# Fitting an antibody to a charged, helical surface

How do you grip a protein surface that is already comfortable in water? Our target, 2-oxo-4-hydroxy-4-carboxy-5-ureidoimidazoline decarboxylase from a percomorph fish, presents helices rich in glutamate, lysine and glutamine, with a few leucines among them. A binder has to compensate the polar groups it buries for the water they lose.

Every structure and binding effect we discuss is computed rather than measured.

Here is the target: MSALEAAFQEFIDALPDSGKEGILRCHPDLAGRDLHRGTLTPESHEEQGGAGLDSLDPSEASLMAQLNQRYKRRFGFPFIICAKMNDKGSILQQLKERVNKDHAEERAHGIEEVKKICHLRLQALTVHKL

And here is our starting antibody Fv: VH: EVQLQQSGTVLARPGASVKMSCEASGYNFKYRYIHWVKQRPGQGLEWIGAILPYNGSSSYIQKFKGKAKLTAVTSTTSVYMELSSLTNEDSAVYYCTLPAGFFHENYWGQGTLVTVSA VL: EIVLTQSPVTLSVTPGDSVSLSCRASRDVETFVHWFQQTSHESPRLLIKYSSLLNSGIPSRFSGSGSGTDFTLSINSVETEDFGMYFCQQDYDSPQTFGGGTKLEIK

This is the structural model for those sequences.
Amino acid sequence: MSALEAAFQEFIDALPDSGKEGILRCHPDLAGRDLHRGTLTPESHEEQGGAGLDSLDPSEASLMAQLNQRYKRRFGFPFIICAKMNDKGSILQQLKERVNKDHAEERAHGIEEVKKICHLRLQALTVHKL
Amino acid sequence: EVQLQQSGTVLARPGASVKMSCEASGYNFKYRYIHWVKQRPGQGLEWIGAILPYNGSSSYIQKFKGKAKLTAVTSTTSVYMELSSLTNEDSAVYYCTLPAGFFHENYWGQGTLVTVSA
Amino acid sequence: EIVLTQSPVTLSVTPGDSVSLSCRASRDVETFVHWFQQTSHESPRLLIKYSSLLNSGIPSRFSGSGSGTDFTLSINSVETEDFGMYFCQQDYDSPQTFGGGTKLEIK
Repeated sequence: MSALEAAFQEFIDALPDSGKEGILRCHPDLAGRDLHRGTLTPESHEEQGGAGLDSLDPSEASLMAQLNQRYKRRFGFPFIICAKMNDKGSILQQLKERVNKDHAEERAHGIEEVKKICHLRLQALTVHKL
Repeated sequence: EVQLQQSGTVLARPGASVKMSCEASGYNFKYRYIHWVKQRPGQGLEWIGAILPYNGSSSYIQKFKGKAKLTAVTSTTSVYMELSSLTNEDSAVYYCTLPAGFFHENYWGQGTLVTVSA
Repeated sequence: EIVLTQSPVTLSVTPGDSVSLSCRASRDVETFVHWFQQTSHESPRLLIKYSSLLNSGIPSRFSGSGSGTDFTLSINSVETEDFGMYFCQQDYDSPQTFGGGTKLEIK
């Protein structure tokens, strides 16, 4: 399992910037349409639900949506954060802070978050097989 | 209960550097931005910058780029601000703060007084 | 950077008066304006977040309104503990900025 994770991280790190952005573009929006429609993968749905994103009130959901839209317009990829390591407050605070970051910094941060998400999902698979 | 405990008063000479600390507790330190604010005596509040302890990602207002350096140490849940090339204009109280959101309360440290004199 | 202009600079009132404090942004900040109180030598205290949301533990005599560029903090029936400095802040854009403050003092 750790060899598989290391290979995945090396693969991502070897990608050009366009490839890294391609990885980021494949992620669903936080607290977006896919969550409300139930079209997320089971892993994504559980992760967002665990952070409380499926229970936002209308004003919370509106702010999240506005900031997600600003983020995607600026960067061309969705906001990525490891929901399992965060709560809805820290997610919202980071989104608000990161929407104003430089493009290259945010691409790198998004990839860092993808690696965390993958680490946790791989960890869950090994626990299940035990 | 969230707490931000700042280091004590600093007396410094012009041209020196100072490093002050903000020890945080009671919340998820790694994944929340912590901000720094300056207040000169009898004057308003001035935003300096912010840092995310998880990866050291930071931002600064232009006048503090190259002047202030923010760092974080996860093992002690502490953030540091270093001010370089001190002048009399740097004499102020410096606060660390956790900004509020819908779900999080706003917290401020008690402030660190820096006095720069010959 | 976005400039926040607070007015008046000083407001002298008698306890029981109702007052309004103004904060004007140099550009559209939507509702990303927050209001702080600072009394004596204490750290600032958040009163209103996101223009109009009363912060937990803040008395209901405080209220906020506005969007875009014009924002107001209102205090109904000022009490003696309310005298001090009031600052607005925007975090719509980086860098974040504060207004110059309004001093609320006893007449």

Numbering runs sequentially along each chain. Antibody residues carry VH or VL, and unlabelled residues are the target's. We compare each mutant with the parent, the best design so far.

## VL Thr31Asn/Ser94Tyr

If VL Thr31Asn/Ser94Tyr is tested, it should come out ahead of the parent. VL Tyr94 keeps serine's contact with Asn100 and reaches far enough to hydrogen-bond Glu97. VL Asn31 only brushes Gln66, where threonine had no lasting contact. The tyrosine seems the likelier contributor, but they arrive together, and we carry both forward.

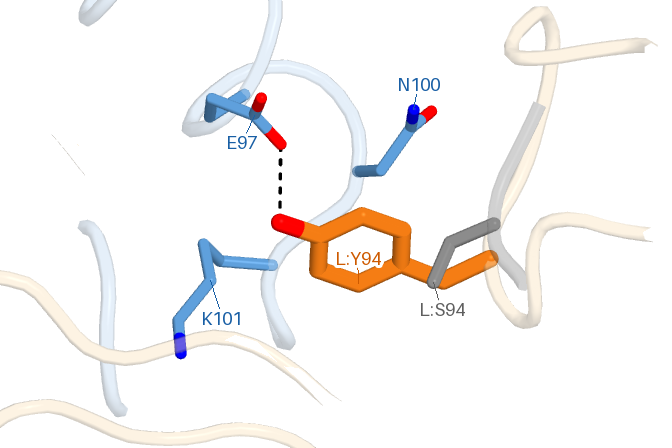
VL Ser94Tyr beside Glu97, Asn100 and Lys101, with the old side chain gray, the new one orange and the target blue. Here and below, any dashes link polar atoms that lie close in one sampled model; only those that persist from model to model count as bonds in the text.

## VH Tyr31Leu/Phe102Thr

For VH Tyr31Leu/Phe102Thr, the computed verdict is neutral. VH Leu31 trades Met85 for Ser90, keeping Asn86 and the backbone hydrogen bond to Gln94. VH Thr102 merely grazes Leu63, which phenylalanine lay against. Neither ring seems indispensable, and the parent stays.

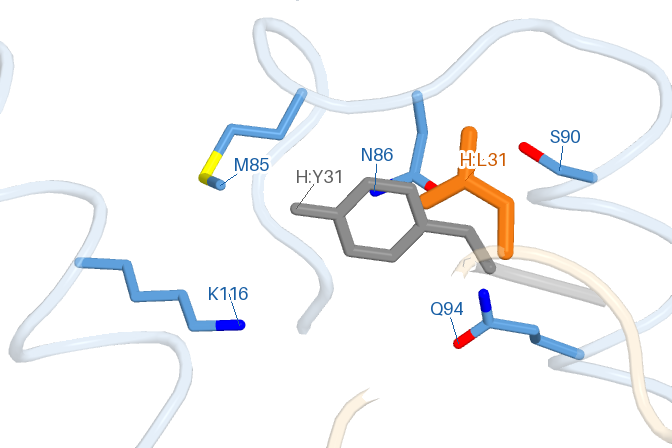
VH Tyr31Leu near Met85, Asn86, Ser90 and Gln94.

## VH Tyr31Arg/Arg32Tyr

Relative to the parent, VH Tyr31Arg/Arg32Tyr is predicted to bind better. VH Arg31 gives up tyrosine's packing against Met85, but hydrogen-bonds Asn86 and forms a salt bridge with Glu113. Next door, where arginine simply rested against Ser90, VH Tyr32 covers Gly89, Ser90 and Gln93, and hydrogen-bonds Asp87 and the Ser90 backbone. Those small glycine and serine residues plausibly let a flat ring approach the helix. We keep both replacements.

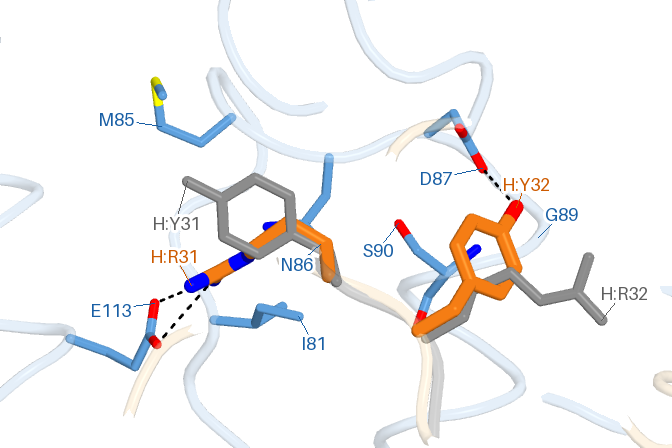
VH Tyr31Arg/Arg32Tyr with Asn86, Asp87, Gly89, Ser90 and Glu113.

## VH Ser58Ala/Leu98Tyr

Now the binder receives VH Ser58Ala/Leu98Tyr, and predicted binding is unchanged. VH Ala58 loses the backbone hydrogen bond to Lys101, and VH Tyr98 loses leucine's faint touch on Gln93. Both contacts appear minor, and neither replacement is kept.

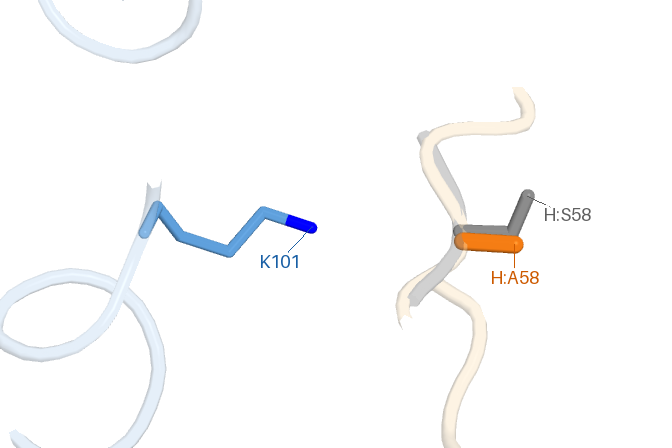
VH Ser58Ala beside Lys101.

## VH Tyr33Ile/Pro99Thr

VH Tyr33Ile/Pro99Thr against the parent: computed to be far worse. VH Tyr33 spans Gln93, Gln94, Glu97 and Arg98, with a backbone hydrogen bond to Gln93, whereas isoleucine reaches only Glu97. VH Thr99 meets Gln93 more fully than proline did, but the VH Arg31 salt bridge disappears. Losing a broad ring across those long side chains is the likely cost, though removing proline could also reshape its loop.

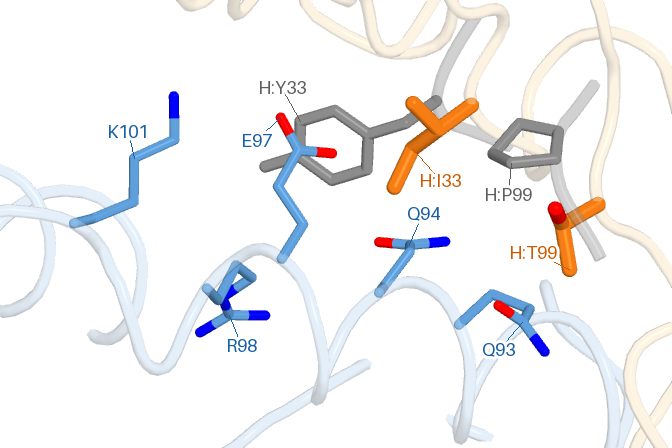
VH Tyr33Ile/Pro99Thr with Gln93, Gln94, Glu97 and Arg98.

## VH Tyr32Arg and VL Tyr94Ser

Given VH Tyr32Arg and VL Tyr94Ser, we would expect diminished binding. Both restore starting residues. VH Arg32 only skims Ser90 and Gln93, losing tyrosine's hydrogen bonds, while VL Ser94 holds Asn100 but lets go of Glu97. This supports the tyrosines as a pair, without telling us each one's share.

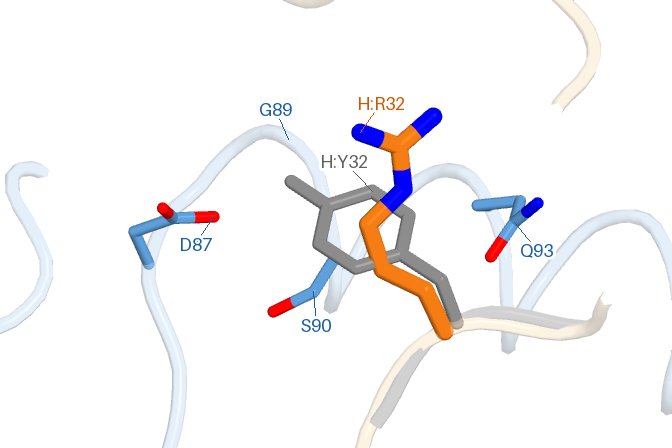
VH Tyr32Arg near Asp87, Gly89, Ser90 and Gln93.

## VH Asn55Thr and VL Glu30Tyr/Tyr94Asn

Put to the test, VH Asn55Thr with VL Glu30Tyr/Tyr94Asn is expected to fall behind the parent. VH Thr55 firms up a slight contact with His109. However, VL Tyr30 loses glutamate's hydrogen bond to Gln66, and VL Asn94 loses the one to Glu97. Asparagine can donate hydrogen bonds, so its problem is presumably reach.

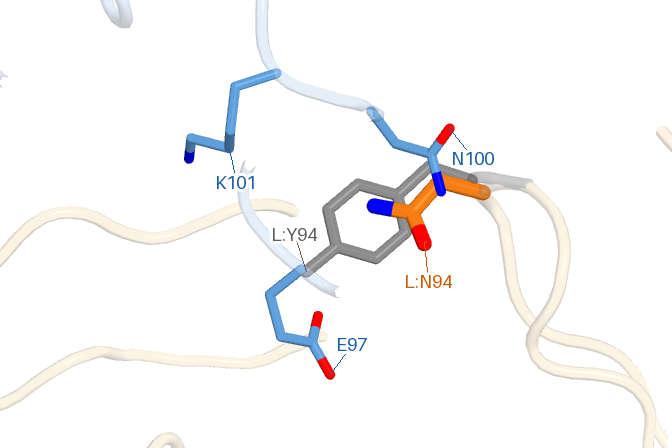
VL Tyr94Asn beside Glu97, Asn100 and Lys101.

## VH Tyr32Asp/Ser57Asn and VL Phe32Asp

For VH Tyr32Asp/Ser57Asn with VL Phe32Asp, the predicted verdict is a large loss. The mutant cannot be placed reliably on the target, so we know only what is removed: the VH ring over Gly89 and Ser90, a serine bonded to Lys101, and the VL ring against Leu63, Leu67 and Lys96. Carboxylates would plausibly be unwelcome beside Asp87 or among leucines.

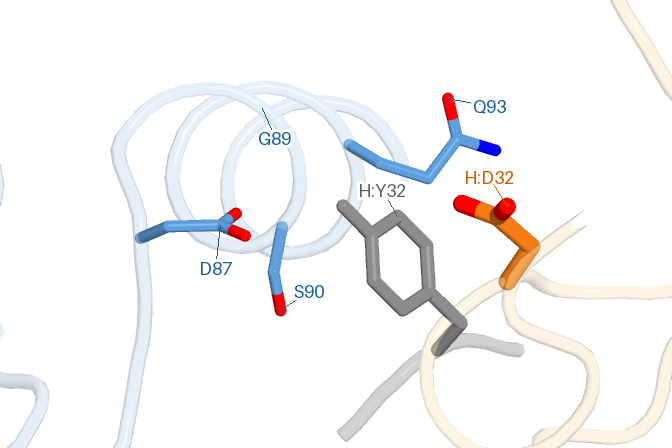
VH Tyr32Asp with Asp87, Gly89, Ser90 and Gln93.

## VH Ser57Leu and VL Tyr92Arg

Compared with the parent, VH Ser57Leu with VL Tyr92Arg is predicted to bind about the same. VH Leu57 exchanges a hydrogen bond to Lys101 for packing against Glu105 and His109. VL Arg92 preserves the backbone bonds to Arg70 and Asn100. It also puts positive charge near Arg70, perhaps offset by a new salt bridge from VL Asp93 to that residue. The parent stands.

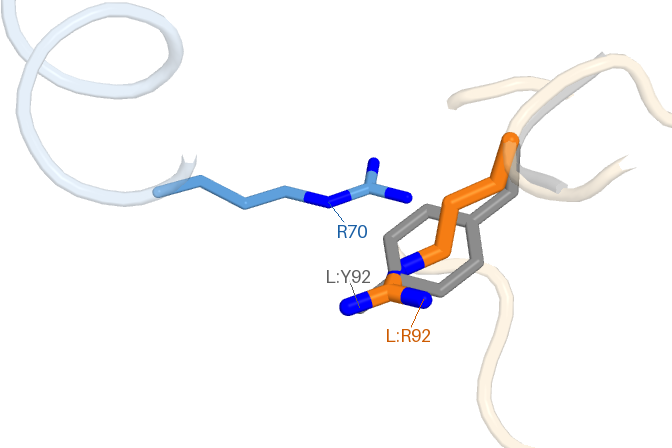
VL Tyr92Arg beside Arg70.

## VH Tyr54Asn and VL Tyr94Arg

Next come VH Tyr54Asn and VL Tyr94Arg, and modelled binding declines sharply. VH position 54 is marginal before and after. VL Arg94 stays against Asn100 but, despite its complementary charge, loses the bond to Glu97. Elsewhere, VH links to Met85, Glu113 and Lys101 go too, suggesting a wider disturbance.

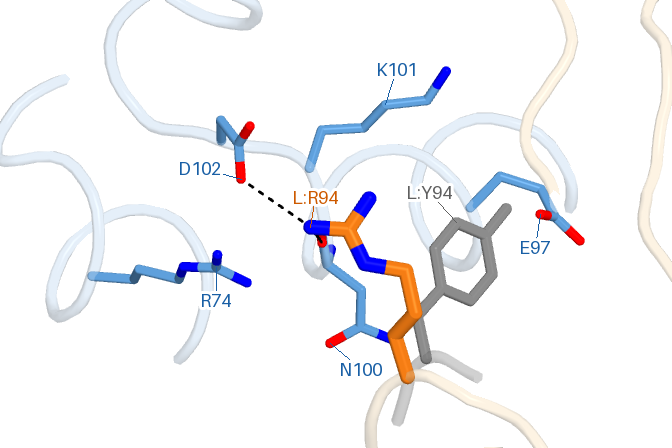
VL Tyr94Arg among Arg74, Glu97, Asn100 and Lys101.

## VH His35Asn/Phe102Met and VL Asp91Phe

VH His35Asn/Phe102Met with VL Asp91Phe, versus the parent: computed as equivalent. VH Asn35 loses histidine's hydrogen bond to Glu97, and VH Met102 keeps Leu63 but releases Leu92. VL Phe91 forfeits the salt bridge to Lys96, yet still lies against that lysine and adds a backbone hydrogen bond to it, as does VL Tyr92. These gains may balance the losses. Nothing is carried forward.

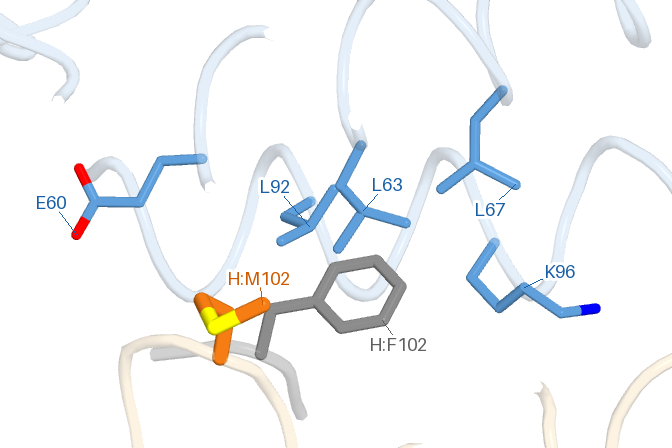
VH Phe102Met near Glu60, Leu63 and Leu92.

## VH Ser57Leu and VL Asp91Val

Given VH Ser57Leu and VL Asp91Val, expected binding is greatly diminished. VH Leu57 loses the Lys101 hydrogen bond, but this replacement was tolerated earlier, so suspicion falls on VL Val91. It bonds Lys96 through its backbone, with neither salt bridge nor packing. Since phenylalanine managed without charge, I infer that some side-chain engagement of Lys96 matters.

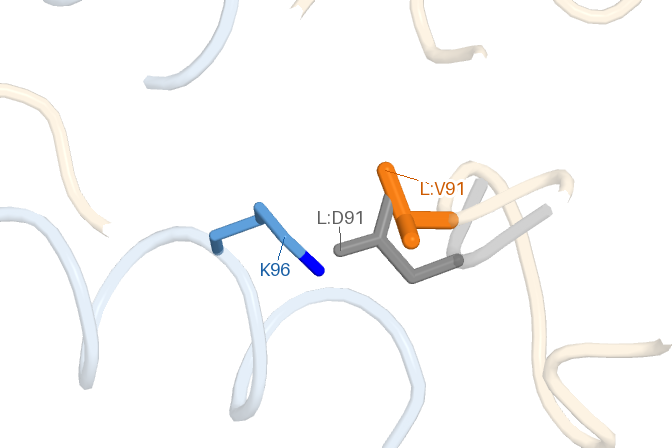
VL Asp91Val beside Lys96.

## VH Tyr32Phe/Leu52Arg

If tested, VH Tyr32Phe/Leu52Arg should trail the parent. VH Phe32 keeps tyrosine's packing without its hydrogen bonds. VH Arg52 leaves Gln94, bonds His109 and forms salt bridges with Glu112 and Glu113. That sounds attractive, but it also approaches the positive Lys116, and VH Arg31 switches from Glu113 to Asp87. Repulsion and rearrangement may outweigh the new pairings.

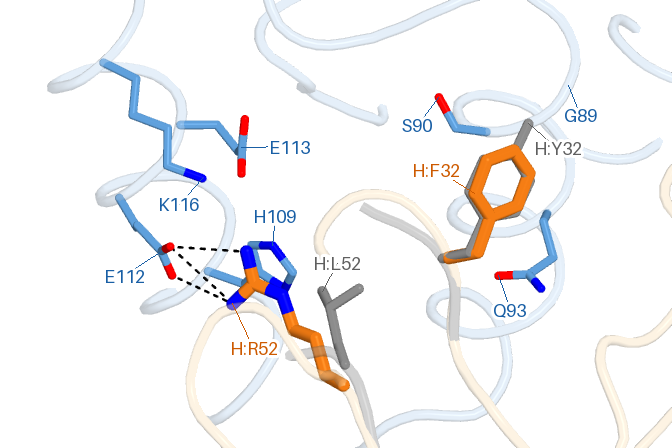
VH Tyr32Phe/Leu52Arg with Ser90, His109, Glu112, Glu113 and Lys116.

## VH Tyr32Phe/Tyr54Phe

For VH Tyr32Phe/Tyr54Phe, the modelled verdict is a draw, so the parent remains. VH Phe32 again sheds its hydrogen bonds, while VH Phe54 settles against Met85, Glu112, Glu113 and Lys116, where tyrosine hardly engaged. Either the VH Tyr32 hydroxyl matters little or the new packing compensates. The first reading would implicate VH Arg52 in the previous mutant.

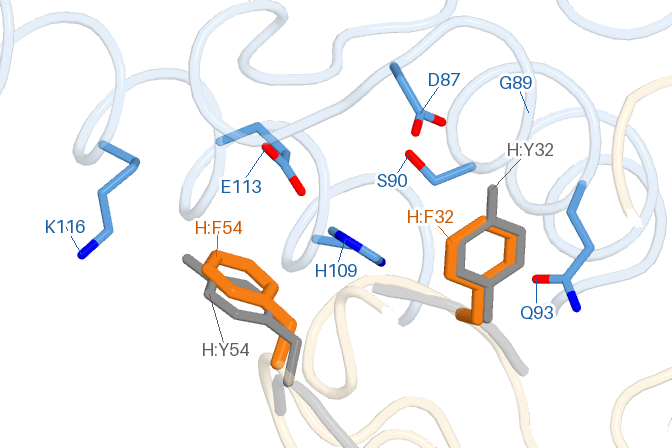
VH Tyr32Phe/Tyr54Phe with Asp87, Ser90, Glu113 and Lys116.

## VH Ser57Asp/Phe102Leu

Relative to the parent, VH Ser57Asp/Phe102Leu is predicted to bind much the same. VH Asp57 turns the Lys101 hydrogen bond into a salt bridge, and VH Leu102 keeps Leu63 and Leu92 while adding Glu60. The contacts do not clearly explain why no gain follows. We keep the parent.

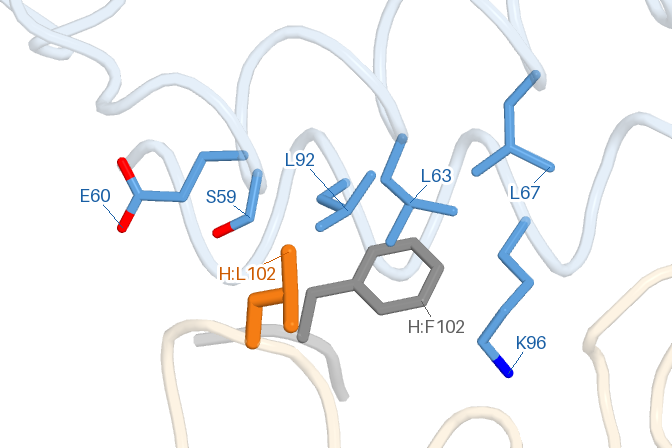
VH Phe102Leu near Glu60, Leu63 and Leu92.

## VH Phe102Leu/Phe103Leu and VL Gln96Tyr

The binder now takes VH Phe102Leu/Phe103Leu and VL Gln96Tyr, and predicted binding improves. The leucines cover Glu60, Leu63, Lys88 and Leu92, much as the rings did. VL Tyr96 retains glutamine's hydrogen bond to Glu97, packs against that residue and also bonds Asn100. That makes tyrosine a plausible source of the gain, although no mutant isolates it. All three are kept.

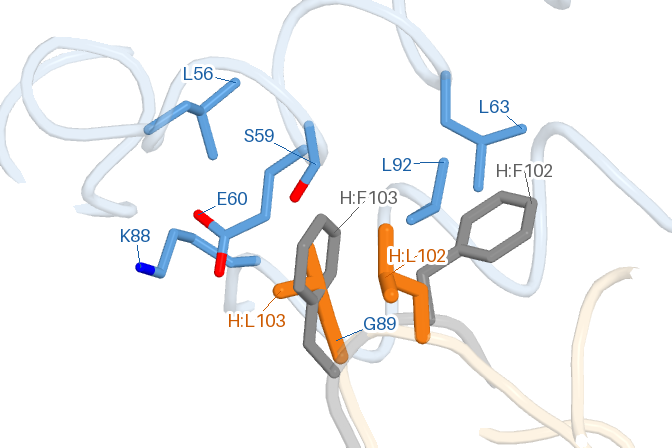
VH Phe102Leu/Phe103Leu with Glu60, Leu63, Lys88 and Leu92.

## VH Arg31Val/Tyr33Lys and VL Asp91Asn

VH Arg31Val/Tyr33Lys with VL Asp91Asn, against the new parent: computed to be far worse. No trustworthy bound arrangement emerges. In the parent, VH Arg31 holds Met85 and Asn86, VH Tyr33 covers Gln93, Gln94 and Glu97, and VL Asp91 pairs with Lys96. With all of these replaced at once, we cannot assign the damage.

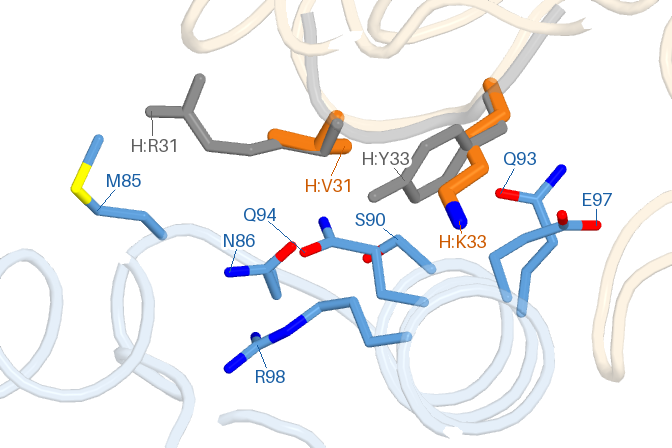
VH Arg31Val/Tyr33Lys laid onto the parent's pose, near Met85, Asn86, Gln93, Gln94 and Glu97.

## What this target wants

Our best design carries VH Tyr31Arg/Arg32Tyr/Phe102Leu/Phe103Leu and VL Thr31Asn/Ser94Tyr/Gln96Tyr. It is predicted to bind far better than the start, with a confidently modelled interface.

Here is its sequence: VH: EVQLQQSGTVLARPGASVKMSCEASGYNFKRYYIHWVKQRPGQGLEWIGAILPYNGSSSYIQKFKGKAKLTAVTSTTSVYMELSSLTNEDSAVYYCTLPAGLLHENYWGQGTLVTVSA VL: EIVLTQSPVTLSVTPGDSVSLSCRASRDVENFVHWFQQTSHESPRLLIKYSSLLNSGIPSRFSGSGSGTDFTLSINSVETEDFGMYFCQQDYDYPYTFGGGTKLEIK

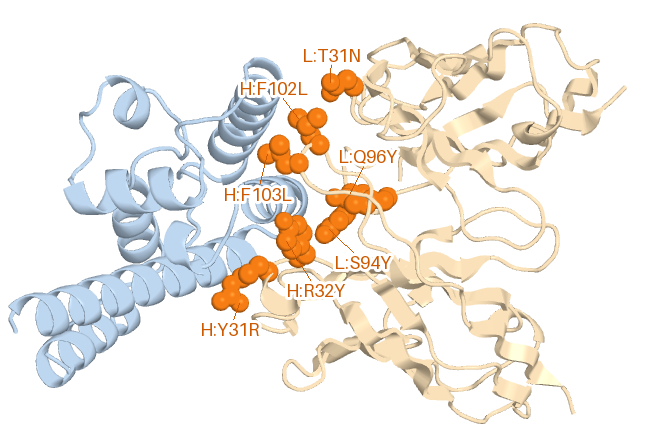
The whole final complex, with the target pale blue, the binder pale orange and side chains that differ from the start as orange spheres.

The predictions favor aromatic rings along the target stretch from Gly89 to Asn100: tyrosine or perhaps phenylalanine at VH 32, tyrosine at VH 33, and tyrosines at VL 94 and VL 96 that hydrogen-bond Glu97. Arginine fits at VH 31, beside Met85 and Asn86. The target's leucine patch suits nonpolar partners, with phenylalanine at VL 32 and leucine sufficient at VH 102 and VH 103. VL 91 appears to need a side chain that engages Lys96 by charge or packing.

They argue against shrinking those rings or replacing them with charges, against valine at VL 91, and tentatively against arginine at VH 52. Because the replacements came in groups, these remain inferences. On this surface, an added salt bridge is no guarantee of a predicted gain, and the favored designs combine packing and hydrogen bonding in the same side chain.